# Side-chain substitutions in a minibinder against a redoxin domain protein

The target is a redoxin domain-containing protein from Euzebya.

Target sequence: MAEDHDIVLHTHDGTPVRLGDLAADPLVVVLVRYFGCLPCQAFVQELDAVRDQLPPGASVVAVGGSADFQAEWLKTEKGVGMPLLLDPGQHVRDLVQLGDLSATQLLSGRGMASYAGALVGKGLRPQKITKDATKAPGVALFDPDFGVRWVHRGERIGDYPTVEELLSVVRTPAGR

Starting minibinder: QPSPASLRELFRQRLREVFGFDPDDLEDLDDEYDEDFGDADDEERELFRLFHKFQRALWRMAERARERRRRQ

Modelled complex:
Amino acid sequence: MAEDHDIVLHTHDGTPVRLGDLAADPLVVVLVRYFGCLPCQAFVQELDAVRDQLPPGASVVAVGGSADFQAEWLKTEKGVGMPLLLDPGQHVRDLVQLGDLSATQLLSGRGMASYAGALVGKGLRPQKITKDATKAPGVALFDPDFGVRWVHRGERIGDYPTVEELLSVVRTPAGR
Amino acid sequence: QPSPASLRELFRQRLREVFGFDPDDLEDLDDEYDEDFGDADDEERELFRLFHKFQRALWRMAERARERRRRQ
Repeated sequence: MAEDHDIVLHTHDGTPVRLGDLAADPLVVVLVRYFGCLPCQAFVQELDAVRDQLPPGASVVAVGGSADFQAEWLKTEKGVGMPLLLDPGQHVRDLVQLGDLSATQLLSGRGMASYAGALVGKGLRPQKITKDATKAPGVALFDPDFGVRWVHRGERIGDYPTVEELLSVVRTPAGR
Repeated sequence: QPSPASLRELFRQRLREVFGFDPDDLEDLDDEYDEDFGDADDEERELFRLFHKFQRALWRMAERARERRRRQ
């Protein structure tokens, strides 16, 4: 098992970032399936728009294993402000035991509906399907020492908490 | 583990149930989808192809709806 502080992520343009340098109270990590996943993009945009509602000391990043060009697109064309980080080794996902969706989970009716909603209702365009398209969505909250405070392990495409639910959890002190 | 044929049938069922689509209307949308998915197995490749078809169908329907609104 790798030491949490030693995990190295990369910005969309290849600049290394140590996970330990992201420590916050909490660090909110959006685990995207890959950066071309439309419901993942929609959630990242929605959360990014309300980042100022996070409590003092908290911060938020998104992490995915692939599709750096779609992360760059989110930064440049959609104006996403949170860091969008690449983790090709899936080390962060492994810290919270977030795996793959089964074929039936990928084809769930609710998952397909969320995909359609992102495309039709959120102004997102069809994106190339790339590797990691079987990865489950999720959100993890880490304490400054990288203990896991809370995790949402999605069971279908688009299975993120609402932004309101996530903000409520972020505001709740650990162990309560 | 479901076969590609079983995945195709599940996909068609979802199109009918969730969207009211006739799956046969989508047969010409994916003729040229050719992406490299690396180490993906046959089931994963078929699943990704089906999702590509789904994206194309949704986009076509969204464009038709925009055209109807413009004509009113």

Every structure and outcome here is a computed prediction, and none rests on a binding measurement.

## Trial 1: R14K + F19W

In the binder's first helix, R14 hydrogen-bonds to the backbone of target L107 and lies against M112, while F19 touches target M112 and A116. Grafting R14K + F19W onto the starting design, the first baseline, is predicted to loosen its grip. The variant has no reliable bound position. Lysine may miss the hydrogen bond, or tryptophan may be too bulky. Neither is kept.

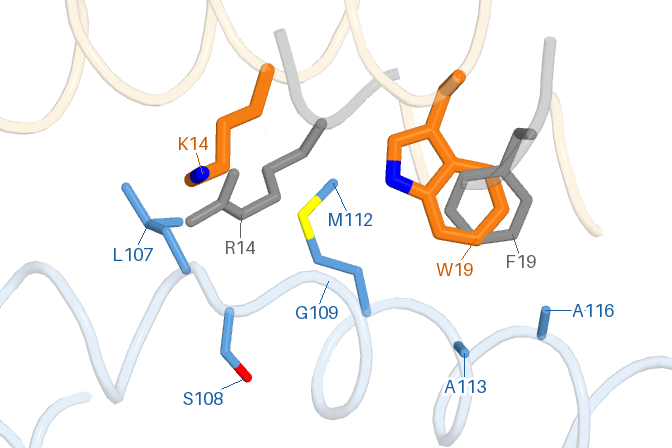
R14K and F19W near target L107, M112 and A116, with old side chains gray, new ones orange and target residues blue. Throughout, dashed lines are the polar contacts of just the one model drawn; some don't hold up in repeat predictions, and the text doesn't count them.

## Trial 2: F51E

F51, in the binder's second helix, rests against target L106, L107, Y115 and I157. If F51E is made, the binder is expected to bind far better. E51 forms a salt bridge with target R33, hydrogen-bonds to Y34 and Y115, and touches I129. Elsewhere, binder Y33 reaches target I129 and binder Q55 reaches target L38. The site looks hydrophobic from the old contacts, but it holds a positive charge and tyrosine hydroxyls that a carboxylate can probably satisfy and a phenyl ring cannot. F51E enters the baseline.

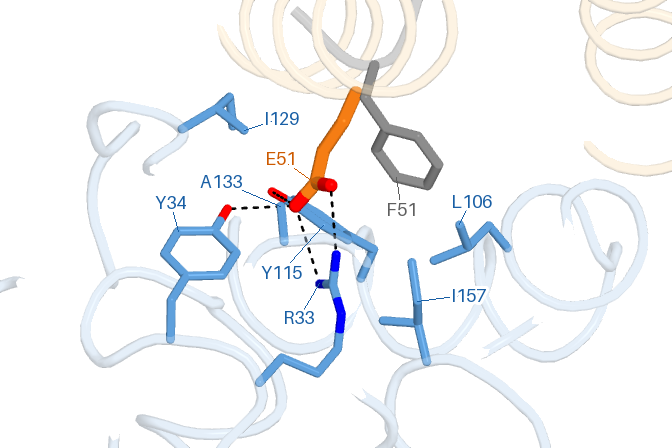
F51E among target R33, Y34, Y115 and I129.

## Trial 3: F37V + E51Q

Binder loop residue F37 lies on target T130 and K131, and E51 engages target R33, Y34 and Y115. With F37V + E51Q, the binder likely ranks far below the baseline. No dependable complex emerges. Glutamine lacks the charge for the salt bridge and valine offers less surface, so either could contribute. Both are discarded.

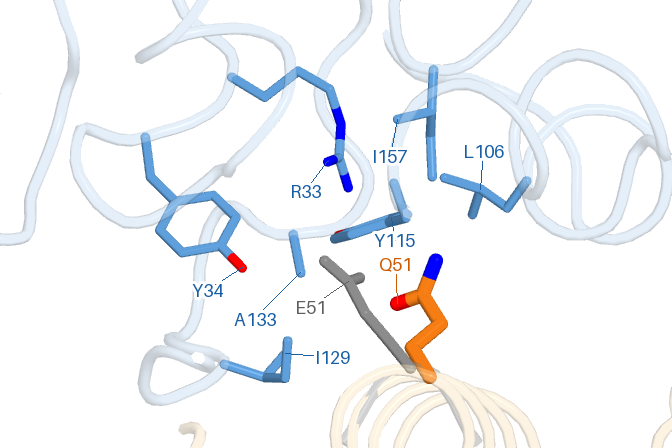
E51Q near target R33, Y34 and Y115.

## Trial 4: L15Q

L15, in the binder's first helix, only grazes target M112. Introducing L15Q is predicted to loosen the grip greatly. Q15 grazes the same residue, so the contacts do not explain the drop. Perhaps a polar amide disturbs the hydrophobic packing that positions this helix. L15 stays.

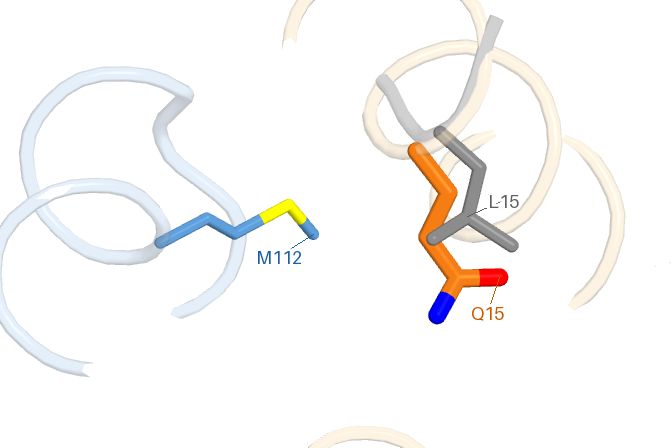
L15Q beside target M112.

## Trial 5: Q55E + L58R

In the binder's second helix, Q55 touches target L38, Y115 and P126 and hydrogen-bonds to Y115 and the Q127 backbone. L58 covers target A116 and L119. If Q55E + L58R is made, the binder is expected to bind far worse. The variant cannot be placed on the target with confidence. Glutamate loses the amide's hydrogen-bond donor and arginine brings charge to a nonpolar patch, both plausible costs. The baseline stands.

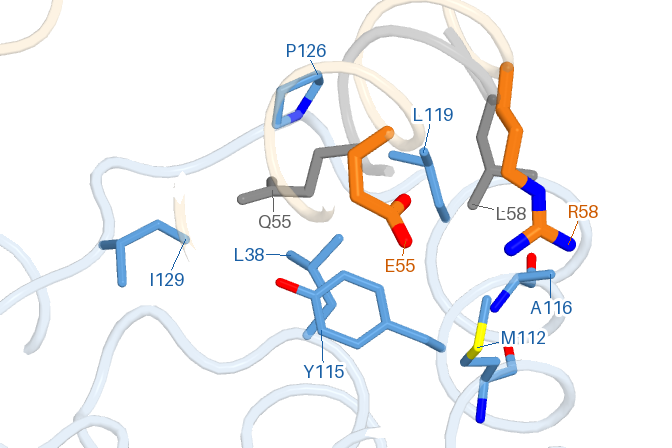
Q55E and L58R, with the variant laid onto the earlier design's pose, near target Y115, A116, L119 and P126.

## Trial 6: L15F + F48H

Binder L15 brushes target M112, while F48, in the second helix, contacts target I129, A133 and T134. With L15F + F48H, the binder likely ranks above the baseline. F15 now packs against M112, and H48 retains I129 and A133. Binder R14 loses its hydrogen bond to target L107. The ring at 15 may fill space that leucine leaves open, though the gain belongs to the pair. Both are carried forward.

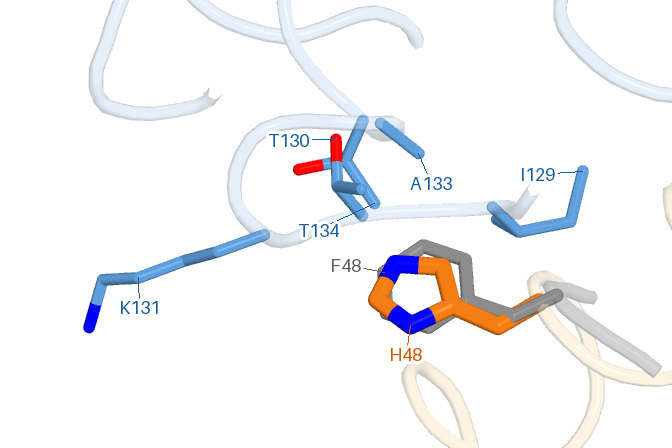
F48H near target I129, A133 and T134.

## Trial 7: V18R + Y33I

V18, in the binder's first helix, sits against target G109, and binder loop residue Y33 touches target I129. Grafting V18R + Y33I onto the baseline is predicted to weaken its hold sharply. R18 contacts target A113 instead, I33 makes no lasting contact, and binder F19 slips from target A116 to M112. A long, charged side chain may fit poorly over the glycine, but the loop change could also matter. Neither is kept.

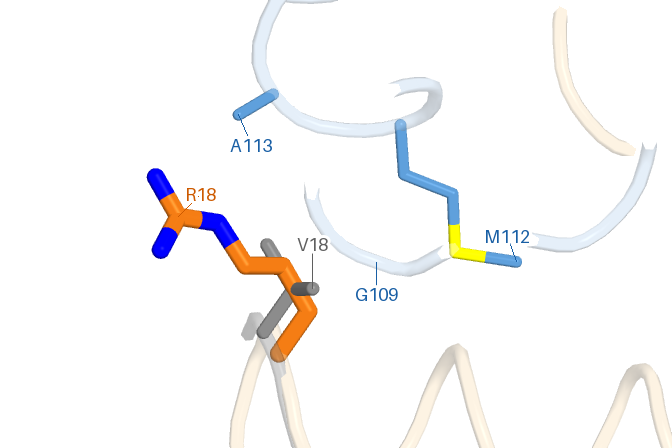
V18R near target G109, M112 and A113.

## Trial 8: F15L + F54Y

Binder F15 lies against target M112, and F54, in the second helix, against target M112 and Y115. If F15L + F54Y is made, the binder is expected to bind much more weakly. L15 again only skims M112, while Y54 keeps both partners. Binder E51 no longer packs against target Y34. Thinner packing at 15 or an awkward hydroxyl at 54 could be responsible. The baseline is unchanged.

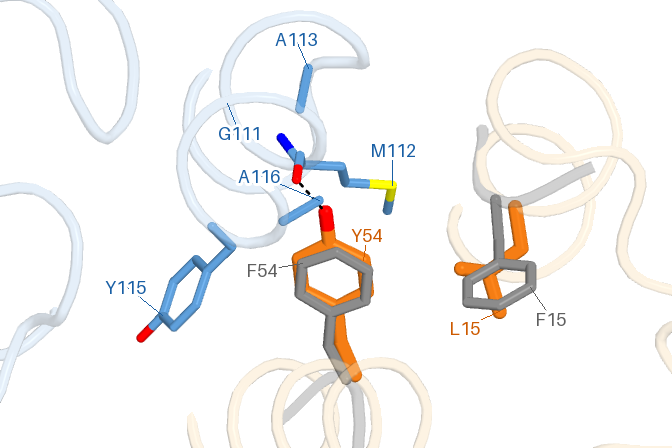
F15L and F54Y near target M112 and Y115.

## Trial 9: E35D + W59E

Binder loop residue E35 forms a salt bridge with target K128, and W59, in the second helix, spans target L119, R125 and P126. With E35D + W59E, the binder likely ranks alongside the baseline. D35 has no persistent partner, and E59 touches only P126. The lost contacts apparently matter little, unless the two effects offset each other. The pair is not adopted.

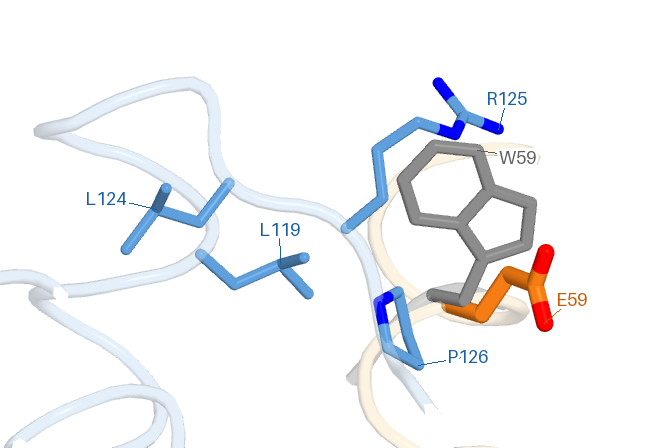
W59E near target L119, R125 and P126.

## Trial 10: R14H + L47I

Binder R14 touches target S108 and M112, and L47, in the second helix, meets target A103, L106 and L107. Adding R14H + L47I is predicted to loosen the grip substantially. H14 hydrogen-bonds to the L107 backbone and adds G109, but I47 loses L107. Binder F11 also leaves L107, and binder W59 leaves target L119. Poorer hydrophobic packing may outweigh the new hydrogen bond. Both are discarded.

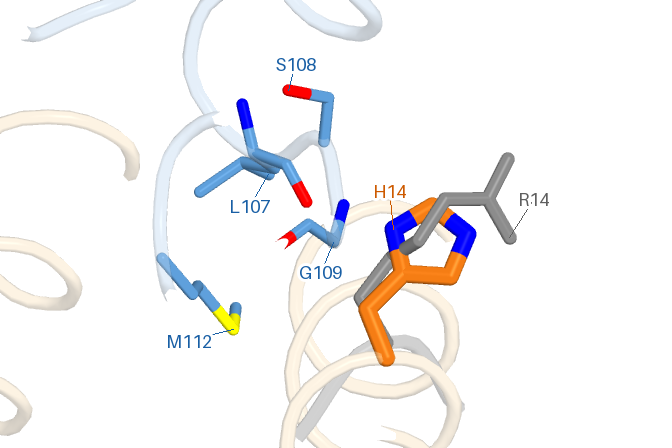
R14H near target L107, S108, G109 and M112.

## Trial 11: E44T + F54L

In the binder's second helix, E44 touches target T134, and F54 contacts target M112 and Y115. If E44T + F54L is made, the binder is expected to bind better. T44 scarcely reaches T134, L54 keeps both partners, and binder F19 regains target M112. Leucine may let its neighbors settle more closely around the methionine, although removing the charge at 44 could also help. Both join the baseline.

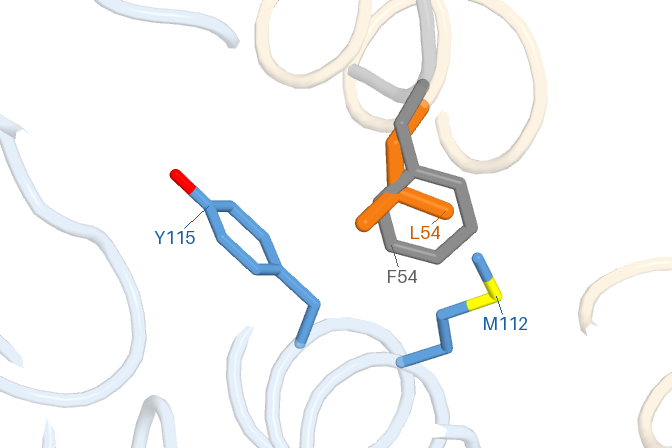
F54L beside target M112 and Y115.

## Trial 12: F11A + L54I

F11, in the binder's first helix, bridges target L107 and M112, and binder L54 touches target M112 and Y115. With F11A + L54I, the binder likely ranks below the baseline. A11 retains only L107 and I54 only M112. The reduced hydrophobic cover probably costs more than a new hydrogen bond from binder R66 to the target L119 backbone returns. Neither is kept.

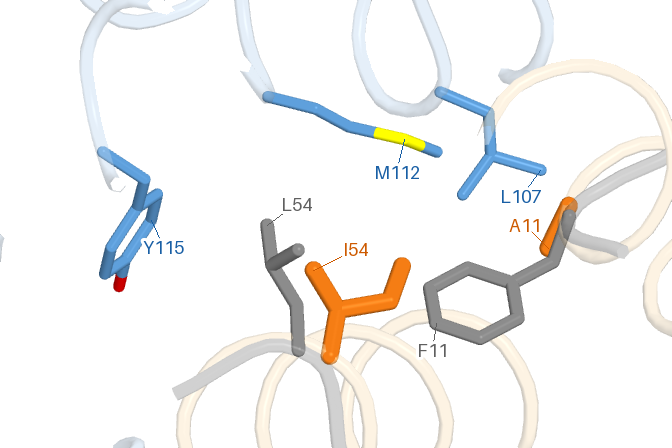
F11A and L54I near target L107, M112 and Y115.

## Trial 13: D42P + H52Q

In the binder's second helix, D42 has no regular target partner and H52 just brushes target I129. Grafting D42P + H52Q onto the baseline is predicted to leave its grip about the same. P42 and Q52 remain equally peripheral, which may explain the tolerance, although binder F37 loses target T130 and K131. The baseline stands.

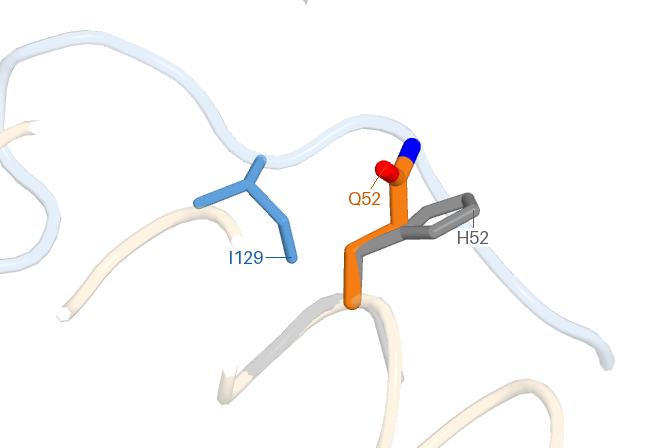
H52Q beside target I129.

## Trial 14: F37W + R66V

Binder F37 rests on target I129, T130 and K131, while R66, late in the second helix, makes no sustained contact. If F37W + R66V is made, the binder is expected to bind about equally well. W37 touches the same residues and V66 stays clear of the target, so the larger ring seems to find nothing extra. Neither is adopted.

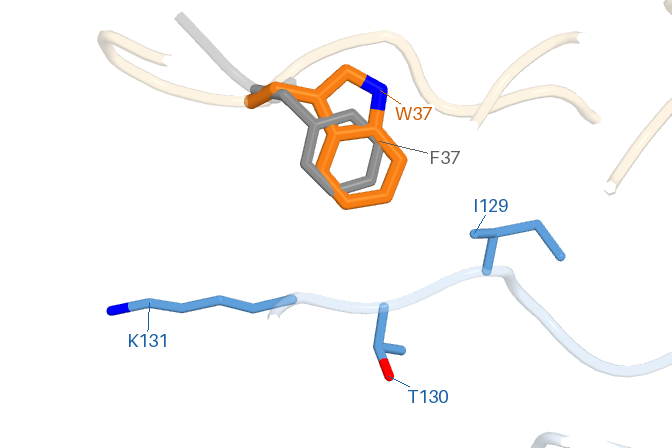
F37W against target I129, T130 and K131.

## Trial 15: L54I

Binder L54 lies against target M112 and Y115. With L54I alone, the binder likely ranks below the baseline. I54 keeps both partners, but binder F11 loses target L107. Isoleucine branches next to the backbone, which may distort the local packing. This substitution could therefore account for the decline in trial 12, leaving the cost of F11A uncertain. L54 stays.

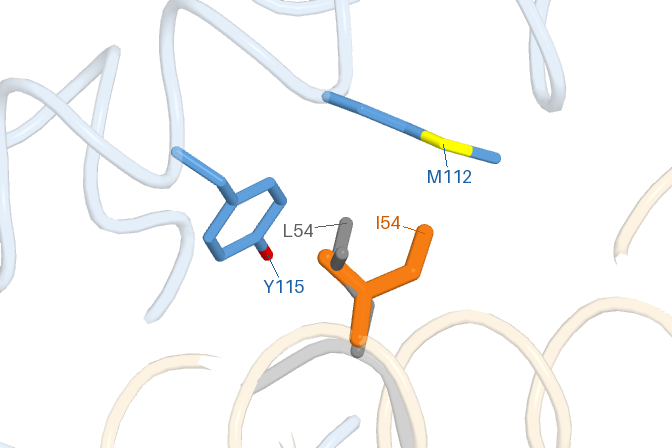
L54I beside target M112 and Y115.

## Trial 16: Q55F

Binder Q55 touches target L38, Y115 and P126 and hydrogen-bonds to the Q127 backbone. Introducing Q55F is predicted to loosen the grip. F55 keeps the packing and adds target I129, but cannot form the hydrogen bond. Extra nonpolar contact apparently does not make up for an unpaired backbone group. Q55 is retained.

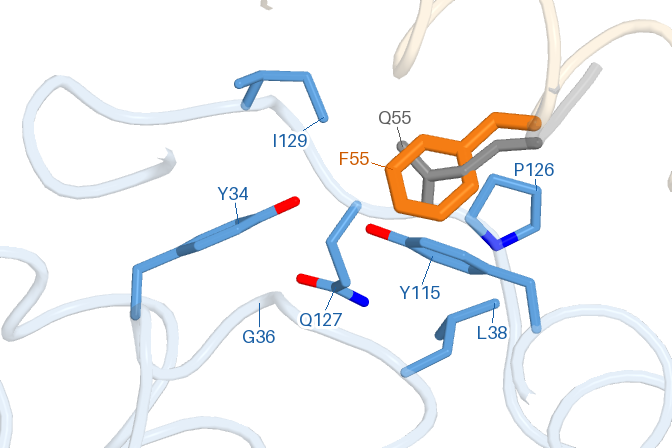
Q55F among target L38, Y115, P126, Q127 and I129.

## Trial 17: R66V

Binder R66 has no consistent contact with the target. If R66V is made alone, the binder is expected to bind about as well as before. V66 also stays off the interface, and the result suggests that F37W was itself roughly neutral in trial 14. The baseline is unchanged.

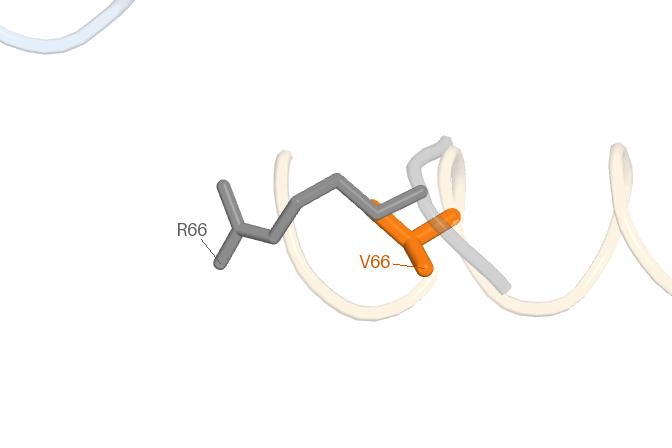
R66V, with no target residue close enough to be drawn.

## Trial 18: Y33E + A57L

In the current baseline, neither binder Y33 in the loop nor A57 in the second helix steadily touches the target. With Y33E + A57L, the binder likely ranks level with the baseline. E33 and L57 gain no partners, which probably explains the lack of effect. Neither is adopted.

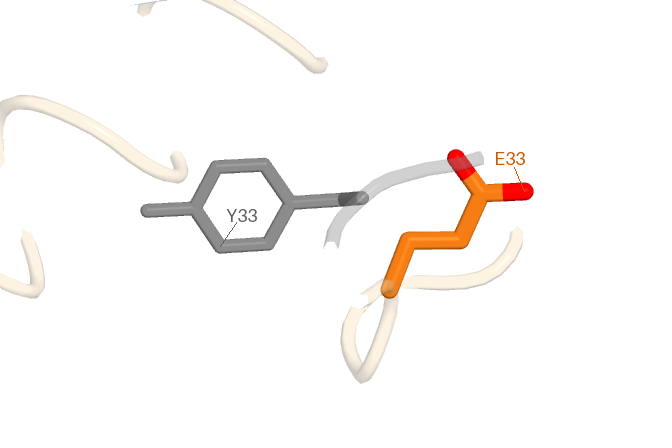
Y33E, with no target residue near enough to be shown.

## The final design and what the target favors

The best design comes from trial 11 and carries L15F, E44T, F48H, F51E and F54L. It has a confidently modelled interface and is predicted to bind far better than the starting design.

Final minibinder: QPSPASLRELFRQRFREVFGFDPDDLEDLDDEYDEDFGDADDETRELHRLEHKLQRALWRMAERARERRRRQ

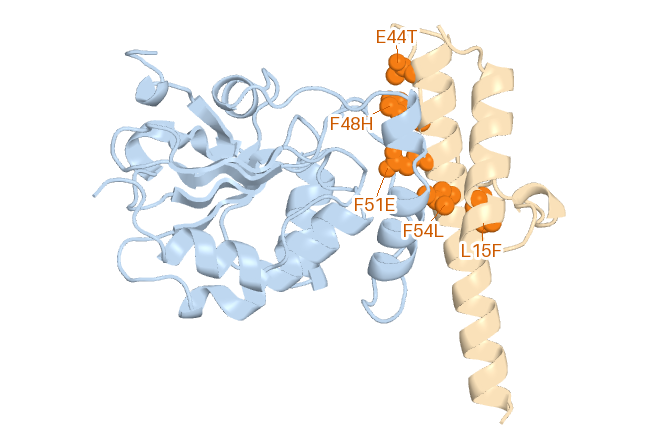
The whole final complex, with the target pale blue, the binder pale orange and side chains that differ from the start as orange spheres.

The predictions favor well-matched polar groups within a broad hydrophobic interface. The clearest preference is for glutamate at binder position 51, facing target R33, Y34 and Y115. Nearby, glutamine at 55 pairs with the target's Q127 backbone and is favored over phenylalanine.

The target's helical surface at L106, L107, M112, Y115, A116 and L119 is best covered by nonpolar side chains. The binder supplies aromatic rings at 11, 15 and 19, valine at 18, and leucines at 7, 10, 47, 50, 54 and 58. Binder F37 and H48 meet the target loop around I129. Positions 33, 35, 42, 52, 57, 59 and 66 appear more tolerant.

The predictions argue against glutamine at 15 and isoleucine at 54. On the weaker evidence of paired substitutions, they also discourage removing the charge at 51, or placing arginine at 18 or 58, opposite uncharged target surface.